# Interface mutations in a minibinder against a VRR-NUC domain-containing protein

The target is a VRR-NUC domain-containing protein, and the sequence used here may cover only one domain of it. The binding site spans strands, loops and one face of a helix, and is rich in aromatic and aliphatic side chains.

Target sequence: MSEHSIQDDVRVALSKYGYKVFRTAAGKIKMLAGGYFDPGMPNGWPDLTGFNPVDHTIFFIEMKSPIGKPRDDQITFHKFLKKYGVCHGIARSPEDAIKIVQGQLCGYGFEKYDREEK

Starting binder, 93 residues: SDDDEDEERRRLKEEILERLEAAYKQIVELYERVAAVKNEEAARLFFDIVKFFLQILKLVEDSIEFMKRVLRKIRVLERKLRKLERLVRKLEQ

Structure prediction before any mutation:
């Protein structure tokens, strides 16, 4: 199953629980602008960003295939989110994503990168 | 006129998208600066801004979907008007 196919399934699953999810903020703006928008900078932001419309808590989901590994900039962004207790993780399935969001998990799937030397 | 209303709507859409683009670029630039200063208040404000920005994106998306629904209903109305006009023309003969 490709990373893109997993992302579509994740978006559908989270939406069924009432969460609002965007593929990326940059990607959404680009689609609304008809392709004129150029975000300019890589930043390691996860593939999906979203929130719970009831309490407005936010979350970030990095999509990976079963064998995919996060890039260095994604690991850096993860460490920032973990430092401040922001819900996020790596989802390799819709079940992962639901676990991350409903459990308010912080750093799910990034654990082996947390002990890396600065 | 209809042309004036179409131009106003187009201009408003362009302004909203321009401001959203500018805001996003600033958020991205601020992320690196906030991460570097390692300060709790700066991080809290940054994530409040991200939260608010995402809510704006949802509002824009909902507005587009609403307008699509309106357009679909207008198309139904136009079909009904064409049918009535054909009937009336036939009866006028």

The helical binder engages the site mainly through two helices. Helix 1 runs past target Phe37, Trp45 and Phe80, while helix 2 reaches from target Tyr84 to target Phe22, Phe51 and Lys20.

All structures and outcomes described here are computed predictions that have not been verified by measurement. Mutations always refer to the binder, and each mutant is compared with its parent, the best design up to that point.

## 1. Tyr24Trp

In the presence of Tyr24Trp, predicted binding to the target appears greatly enhanced. On helix 1, the tyrosine lies against target Ala25, Ala26, Ile29, Phe37 and Pro39. Tryptophan keeps target Ile29 and Phe37, reaches Thr24 and Trp45, and hydrogen-bonds to the backbone of target Gly27. Its broader ring and NH donor probably suit a hydrophobic surface edged by exposed backbone. This mutant becomes the parent.

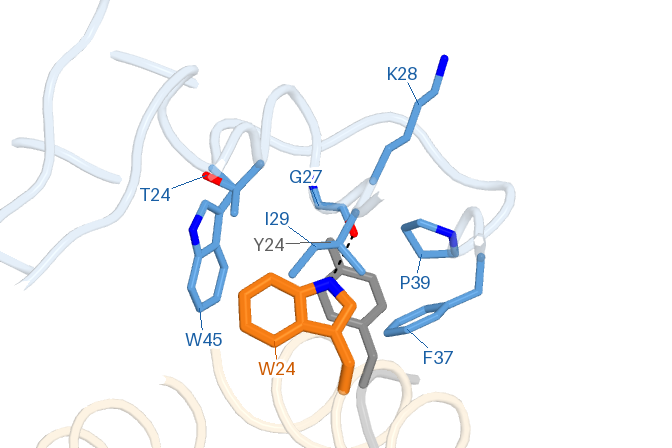
Tyr24Trp near target Gly27, Ile29, Phe37 and Trp45, with the old side chain in gray, the new one in orange and target residues in blue. The close-ups each come from a single predicted structure, whose polar contacts are dashed; the discussion ignores those that don't recur across predictions.

## 2. Lys38Met and Leu54Met

Given Lys38Met and Leu54Met, modelled binding drops sharply. In the binder's loop, position 38 goes from grazing target Tyr84 to resting on target Lys83. On helix 2, Leu54 sits against target Phe22, Thr49, Gly50 and Phe51, and methionine loses the glycine contact. A flexible, unbranched chain may fit these strands less snugly, although the two mutations cannot be separated.

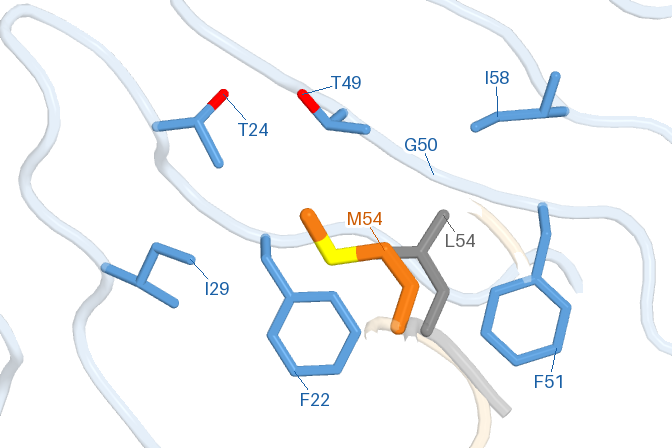
Leu54Met beside target Phe22, Thr49, Gly50 and Phe51.

## 3. Val34Leu, Phe46Tyr and Ile64Trp

Relative to the parent, Val34Leu, Phe46Tyr and Ile64Trp are predicted to weaken the association greatly. In the parent, Val34 touches target Phe80, Phe46 touches target Trp45 and Phe80, and Ile64 on helix 3 meets target Leu32 and Ala33. All three replacements add bulk, so crowding is plausible, but the mutant cannot be placed reliably on the target.

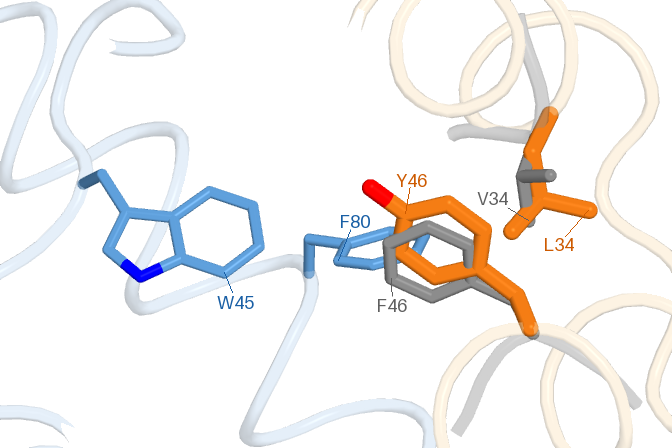
Phe46Tyr and Val34Leu with target Trp45 and Phe80.

## 4. Leu20Tyr

With Leu20Tyr present, computed binding appears much diminished. This helix 1 position switches from target Met31 to Leu32, and binder Val28 loses contact with target Trp45. The larger ring may not fit where leucine does, disturbing the packing farther along the helix.

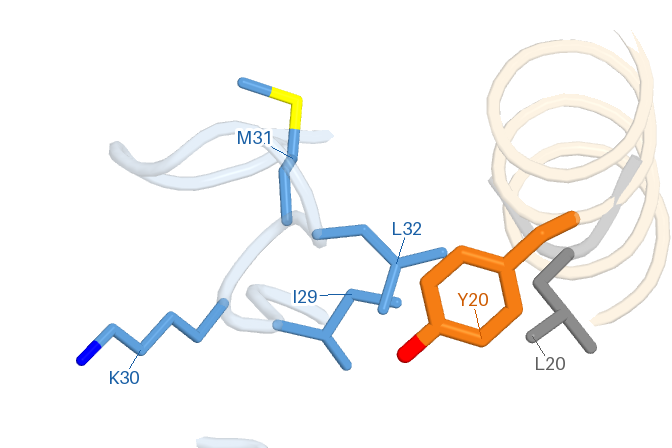
Leu20Tyr near target Ile29, Met31 and Leu32.

## 5. Trp24Arg, Leu54Met and Glu61Gln

Predicted binding, given Trp24Arg, Leu54Met and Glu61Gln, falls steeply. No dependable complex emerges, so any explanation rests on the parent. Arginine puts a charge where tryptophan meets target Ile29, Phe37 and Trp45, methionine replaces the leucine on target Phe22 and Phe51, and neutral glutamine cannot keep the salt bridge to target Lys20. Any of these could contribute.

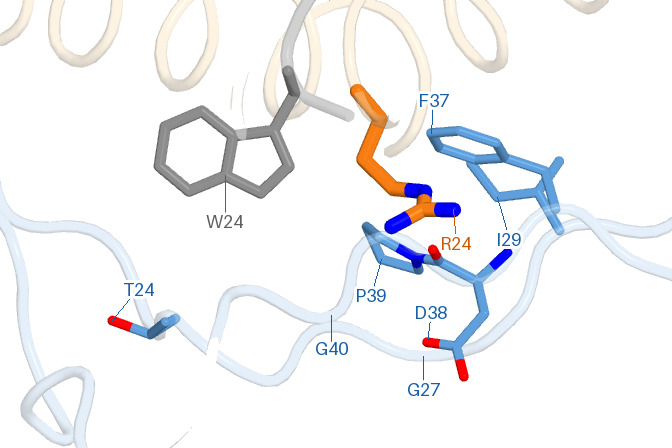
Trp24Arg among target Thr24, Gly27, Ile29 and Phe37.

## 6. Ala35Val and Phe46Met

Compared with the parent, Ala35Val with Phe46Met substantially weakens the modelled association. Both original residues touch target Phe80, and the phenylalanine also meets target Trp45. Valine is bulkier and less favorable in a helix than alanine, while methionine removes a ring from an aromatic cluster. These are only possible causes, as the mutant's placement is uncertain.

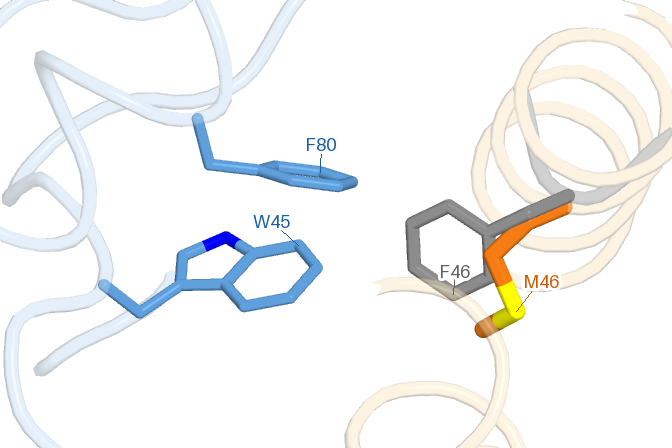
Phe46Met beside target Trp45 and Phe80.

## 7. Phe47Met

In the presence of Phe47Met, predicted binding appears diminished. From helix 2, phenylalanine spans target Ile58, Phe60, Phe80, Leu81, Tyr84 and Val86. Methionine stays in this hydrophobic patch but no longer reaches target Ile58 or Tyr84. It probably fills the space less completely, and gains elsewhere, such as binder Val50 against target Trp45, do not compensate.

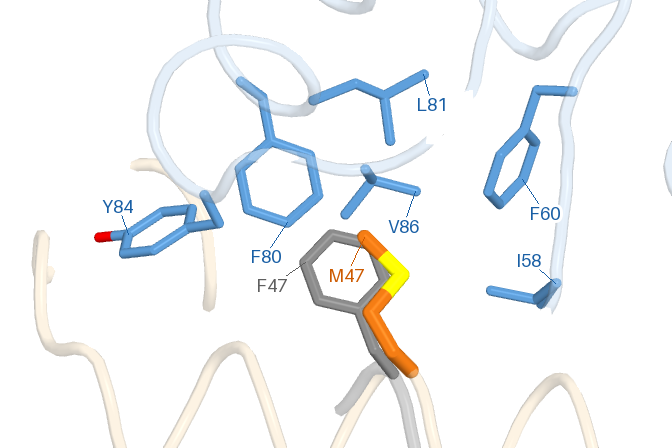
Phe47Met among target Ile58, Phe60, Phe80, Leu81, Tyr84 and Val86.

## 8. Leu17Lys and Asn39Ile

Given Leu17Lys and Asn39Ile, expected binding drops markedly. In the parent, Leu17 on helix 1 lies against target Met31 and Ala33, while loop residue Asn39 only brushes target Tyr84. Lysine may be too polar for the first patch, and isoleucine may strain the loop. The modelled complex is too uncertain to distinguish these possibilities.

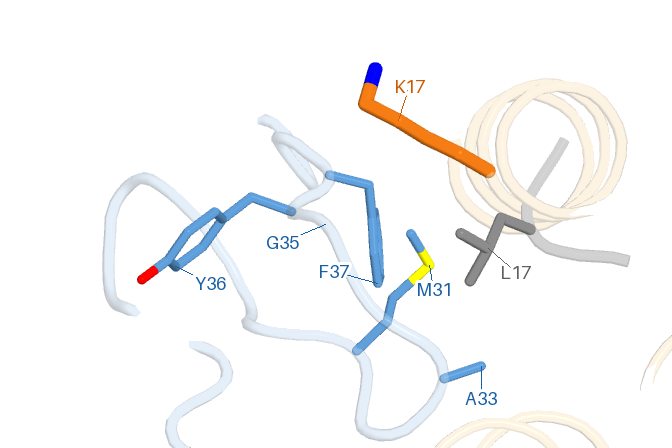
Leu17Lys near target Met31, Ala33 and Phe37.

## 9. Ala43Gly, Leu54Val and Glu61Asp

Relative to the parent, Ala43Gly, Leu54Val and Glu61Asp greatly weaken the computed association. Each shortens a contacting side chain: the alanine on target Tyr84, the leucine on target Phe22 and Phe51, and the glutamate paired with target Lys20. Lost reach, or glycine's tendency to loosen a helix, could be responsible, but there is no trustworthy bound structure to check.

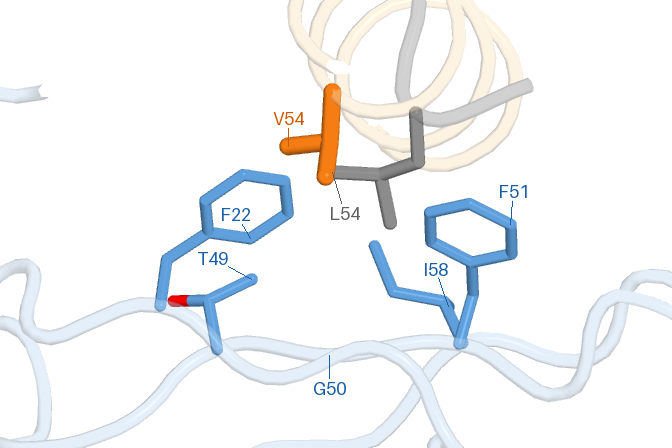
Leu54Val with target Phe22, Thr49, Gly50 and Phe51.

## 10. Glu32Tyr and Leu54Met

With Glu32Tyr and Leu54Met present, modelled binding appears strongly diminished. On helix 1, Glu32 scarcely reaches target Asn43, whereas tyrosine hydrogen-bonds to that residue's backbone and touches target Pro42. However, binder Met54 again misses target Gly50, and binder Trp24 loses its hydrogen bond to target Gly27. Leu54Met is a recurring suspect, though it is not isolated here either.

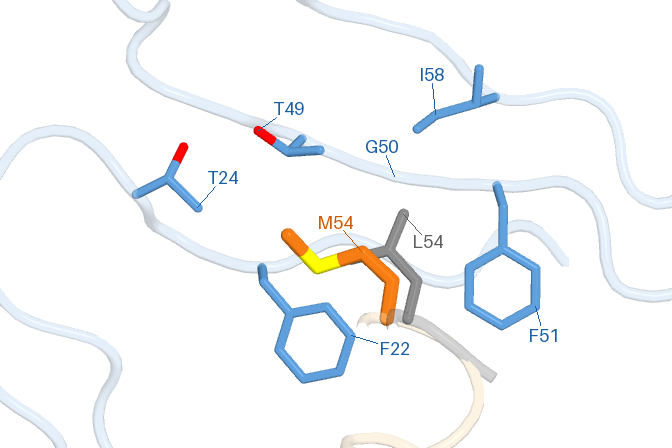
Leu54Met near target Phe22, Gly50, Phe51 and Ile58.

## 11. Gln26Glu

Predicted binding, given Gln26Glu, stays about level. Neither side chain at this helix 1 position makes a lasting contact with the target, which probably explains why the added charge matters little. The mutation is not carried forward.

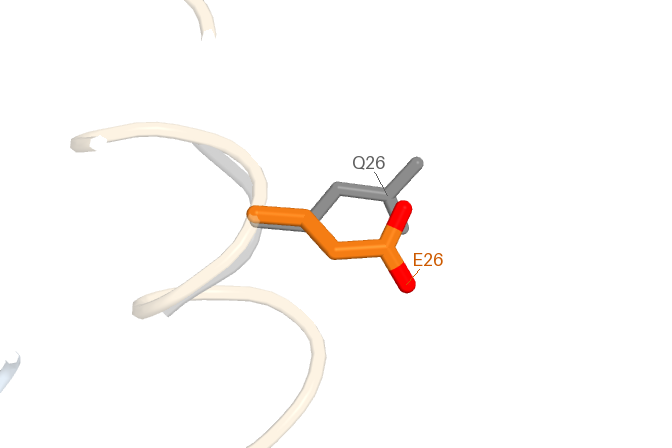
Gln26Glu, with no target residue close enough to be drawn.

## 12. Val28Tyr and Lys58Asp

Relative to the parent, Val28Tyr and Lys58Asp are predicted to strengthen the association greatly. On helix 1, tyrosine retains valine's contacts with target Pro39 and Trp45, reaches target Gly27, and forms hydrogen bonds with target Asn43 and the Met41 backbone.

On helix 2, the original lysine lies beside the like charge of target Lys20. Aspartate forms a salt bridge there, while binder Glu61 gives up its own. Both the hydrogen bonding and the charge reversal plausibly help, in unknown proportions. This mutant becomes the parent, with Trp24 retained.

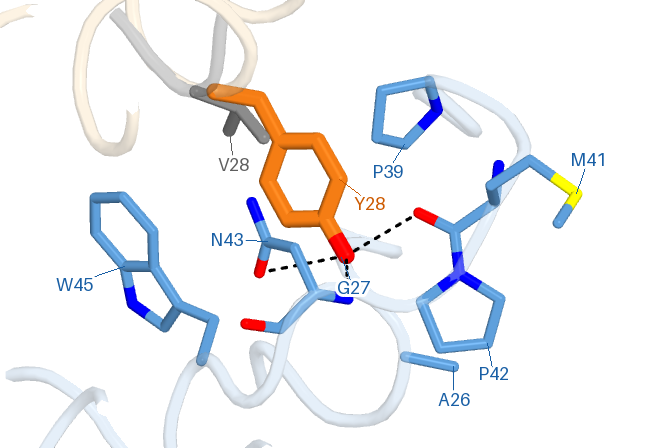
Val28Tyr among target Gly27, Pro39, Met41, Asn43 and Trp45.

## 13. Phe46Arg

In the presence of Phe46Arg, computed binding appears severely diminished. The phenylalanine on helix 2 sits against target Trp45 and Phe80, and the mutant has no reliably defined binding position. The likely cost is the loss of ring packing together with the burial of a charge between nonpolar groups.

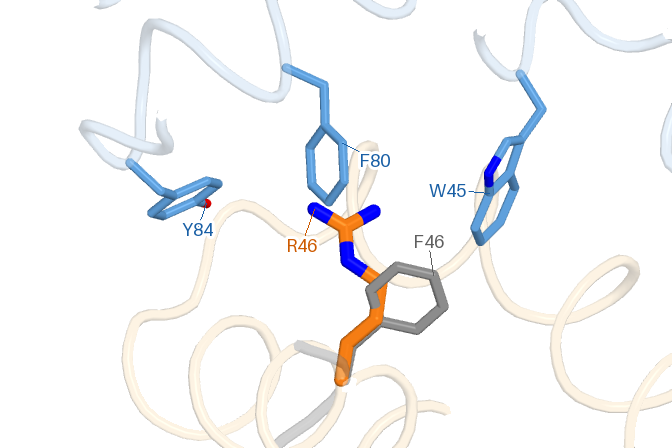
Phe46Arg, superimposed on the parent's pose, with target Trp45, Phe80 and Tyr84.

## 14. Asp58Glu

Given Asp58Glu, expected binding is essentially level. Glutamate loses aspartate's contact with target Phe51 but preserves the salt bridge to target Lys20, suggesting that charge matters more than length here. The parent keeps Asp58.

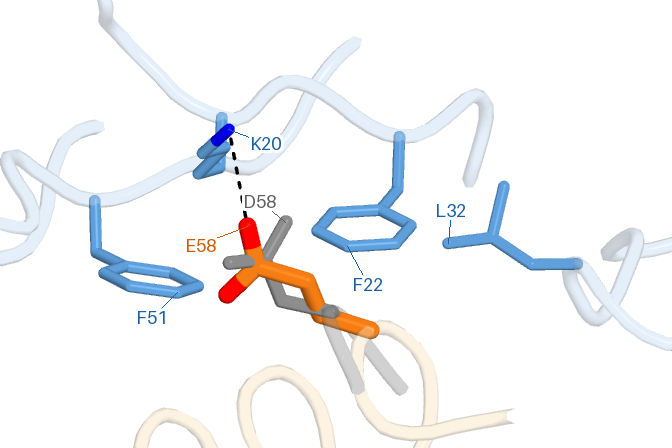
Asp58Glu beside target Lys20, Phe22 and Phe51.

## 15. Val34Leu, Ala35Trp and Glu40Tyr

Compared with the parent, Val34Leu, Ala35Trp and Glu40Tyr sharply weaken the predicted association. Binder positions 34 and 35 remain on target Phe80, with tryptophan extending to target Thr76 and Lys79. Tyrosine settles against target Tyr84, which the glutamate only skims.

Elsewhere on helix 1, binder Trp24 loses its hydrogen bond to target Gly27, and binder Tyr28 leaves target Gly27 and Pro39. The added bulk may shift the helix, gaining local contacts at the expense of more valuable ones.

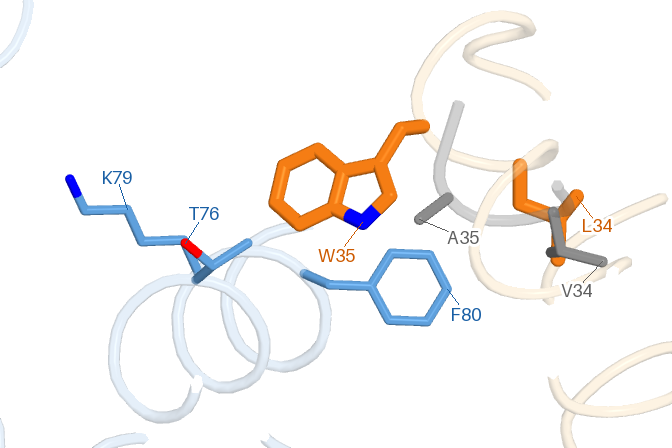
Ala35Trp and Val34Leu with target Thr76, Lys79 and Phe80.

## 16. Val34Phe

With Val34Phe present, modelled binding appears greatly diminished. Phenylalanine touches target Phe80 as valine does, but binder Trp24 loses target Ile29 and its bond to target Gly27, and binder Ile27 parts from target Trp45. This single mutation supports the inference that bulk at position 34 unseats helix 1.

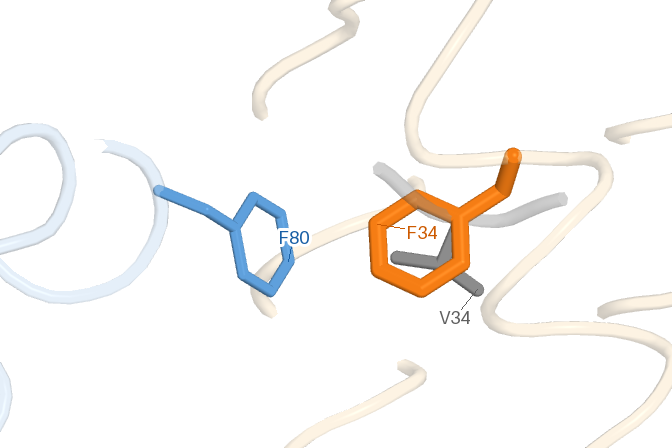
Val34Phe next to target Phe80.

## 17. Lys51Arg

Computed binding, given Lys51Arg, holds roughly steady. On helix 2, both residues contact target His56 and hydrogen-bond to its backbone, so either long, basic side chain seems to serve. The parent keeps Lys51.

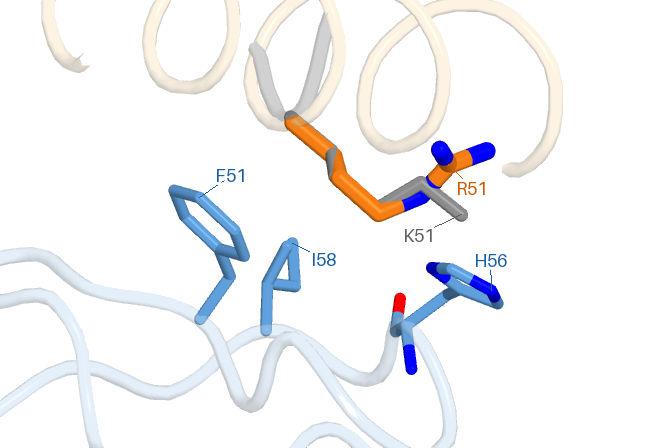
Lys51Arg near target Phe51, His56 and Ile58.

## 18. Tyr28Gln, Lys38Glu and Glu61Gly

Relative to the parent, Tyr28Gln, Lys38Glu and Glu61Gly strengthen the predicted association. Glutamine gives up much of tyrosine's network but keeps a hydrogen bond to target Asn43 and contact with target Trp45. At loop position 38, lysine only grazes target Lys83 and Tyr84, whereas glutamate forms a salt bridge with target Lys83.

Binder Glu61 has no stable target partner in the parent, and glycine makes only a faint contact with target Ala33. Elsewhere, binder Lys13 gains a hydrogen bond to the backbone of that alanine, while binder Trp24 loses its bond to target Gly27. The new charge pair and a more flexible loop may both help, but no mutation can be credited alone. All three are kept.

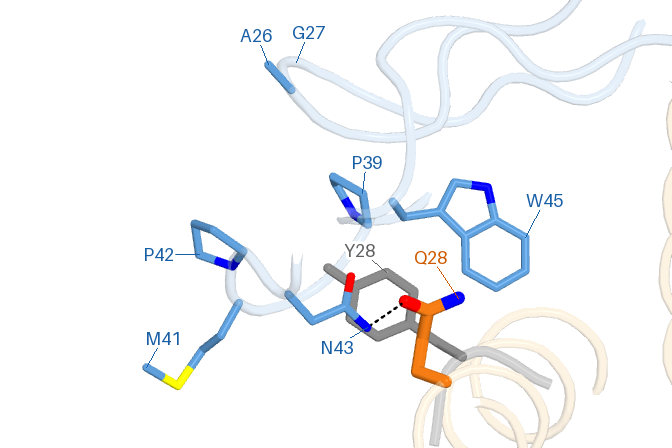
Tyr28Gln among target Pro39, Met41, Asn43 and Trp45.

## Final design

Mutant 18 is the best design overall, with much stronger predicted binding than the starting binder. It differs from the start by Tyr24Trp, Val28Gln, Lys38Glu, Lys58Asp and Glu61Gly, and its interface is modelled with confidence.

Final sequence: SDDDEDEERRRLKEEILERLEAAWKQIQELYERVAAVENEEAARLFFDIVKFFLQILDLVGDSIEFMKRVLRKIRVLERKLRKLERLVRKLEQ

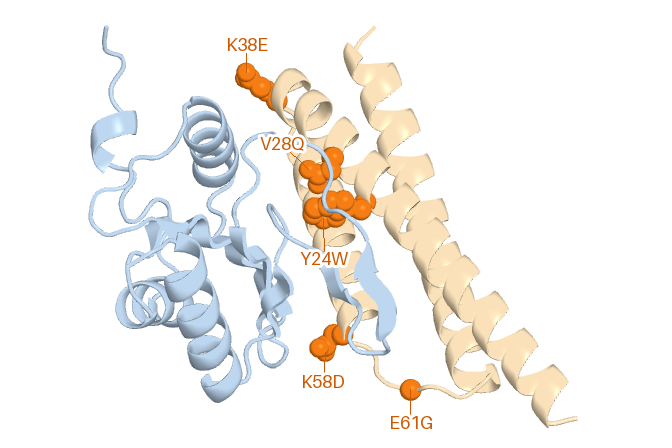
The final complex, with the target in pale blue, the binder in pale orange and side chains that differ from the start as orange spheres.

## What this target wants from a binder

The predictions favor an aromatic core: tryptophan at binder position 24 against target Ile29, Phe37 and Trp45, and phenylalanines at binder positions 46 and 47 around target Phe80. Single mutations support each of these. Leucine appears preferred at binder position 54, on target Phe22 and Phe51, though that evidence comes only from combined mutations.

Around this core, the favored designs carry acidic residues at binder positions 38 and 58, opposite target Lys83 and Lys20, and a side chain at 28 that can hydrogen-bond to target Asn43 while touching Trp45. These preferences are also inferred from combinations. Either acid serves at binder position 58, lysine or arginine at 51, and glutamine or glutamate at 26.

The predictions disfavor arginine at binder position 46, methionine at 47, tyrosine at 20 and phenylalanine at 34. Small side chains seem best at both 34 and 35, where extra bulk against the target's helix appears to disturb packing elsewhere in the interface.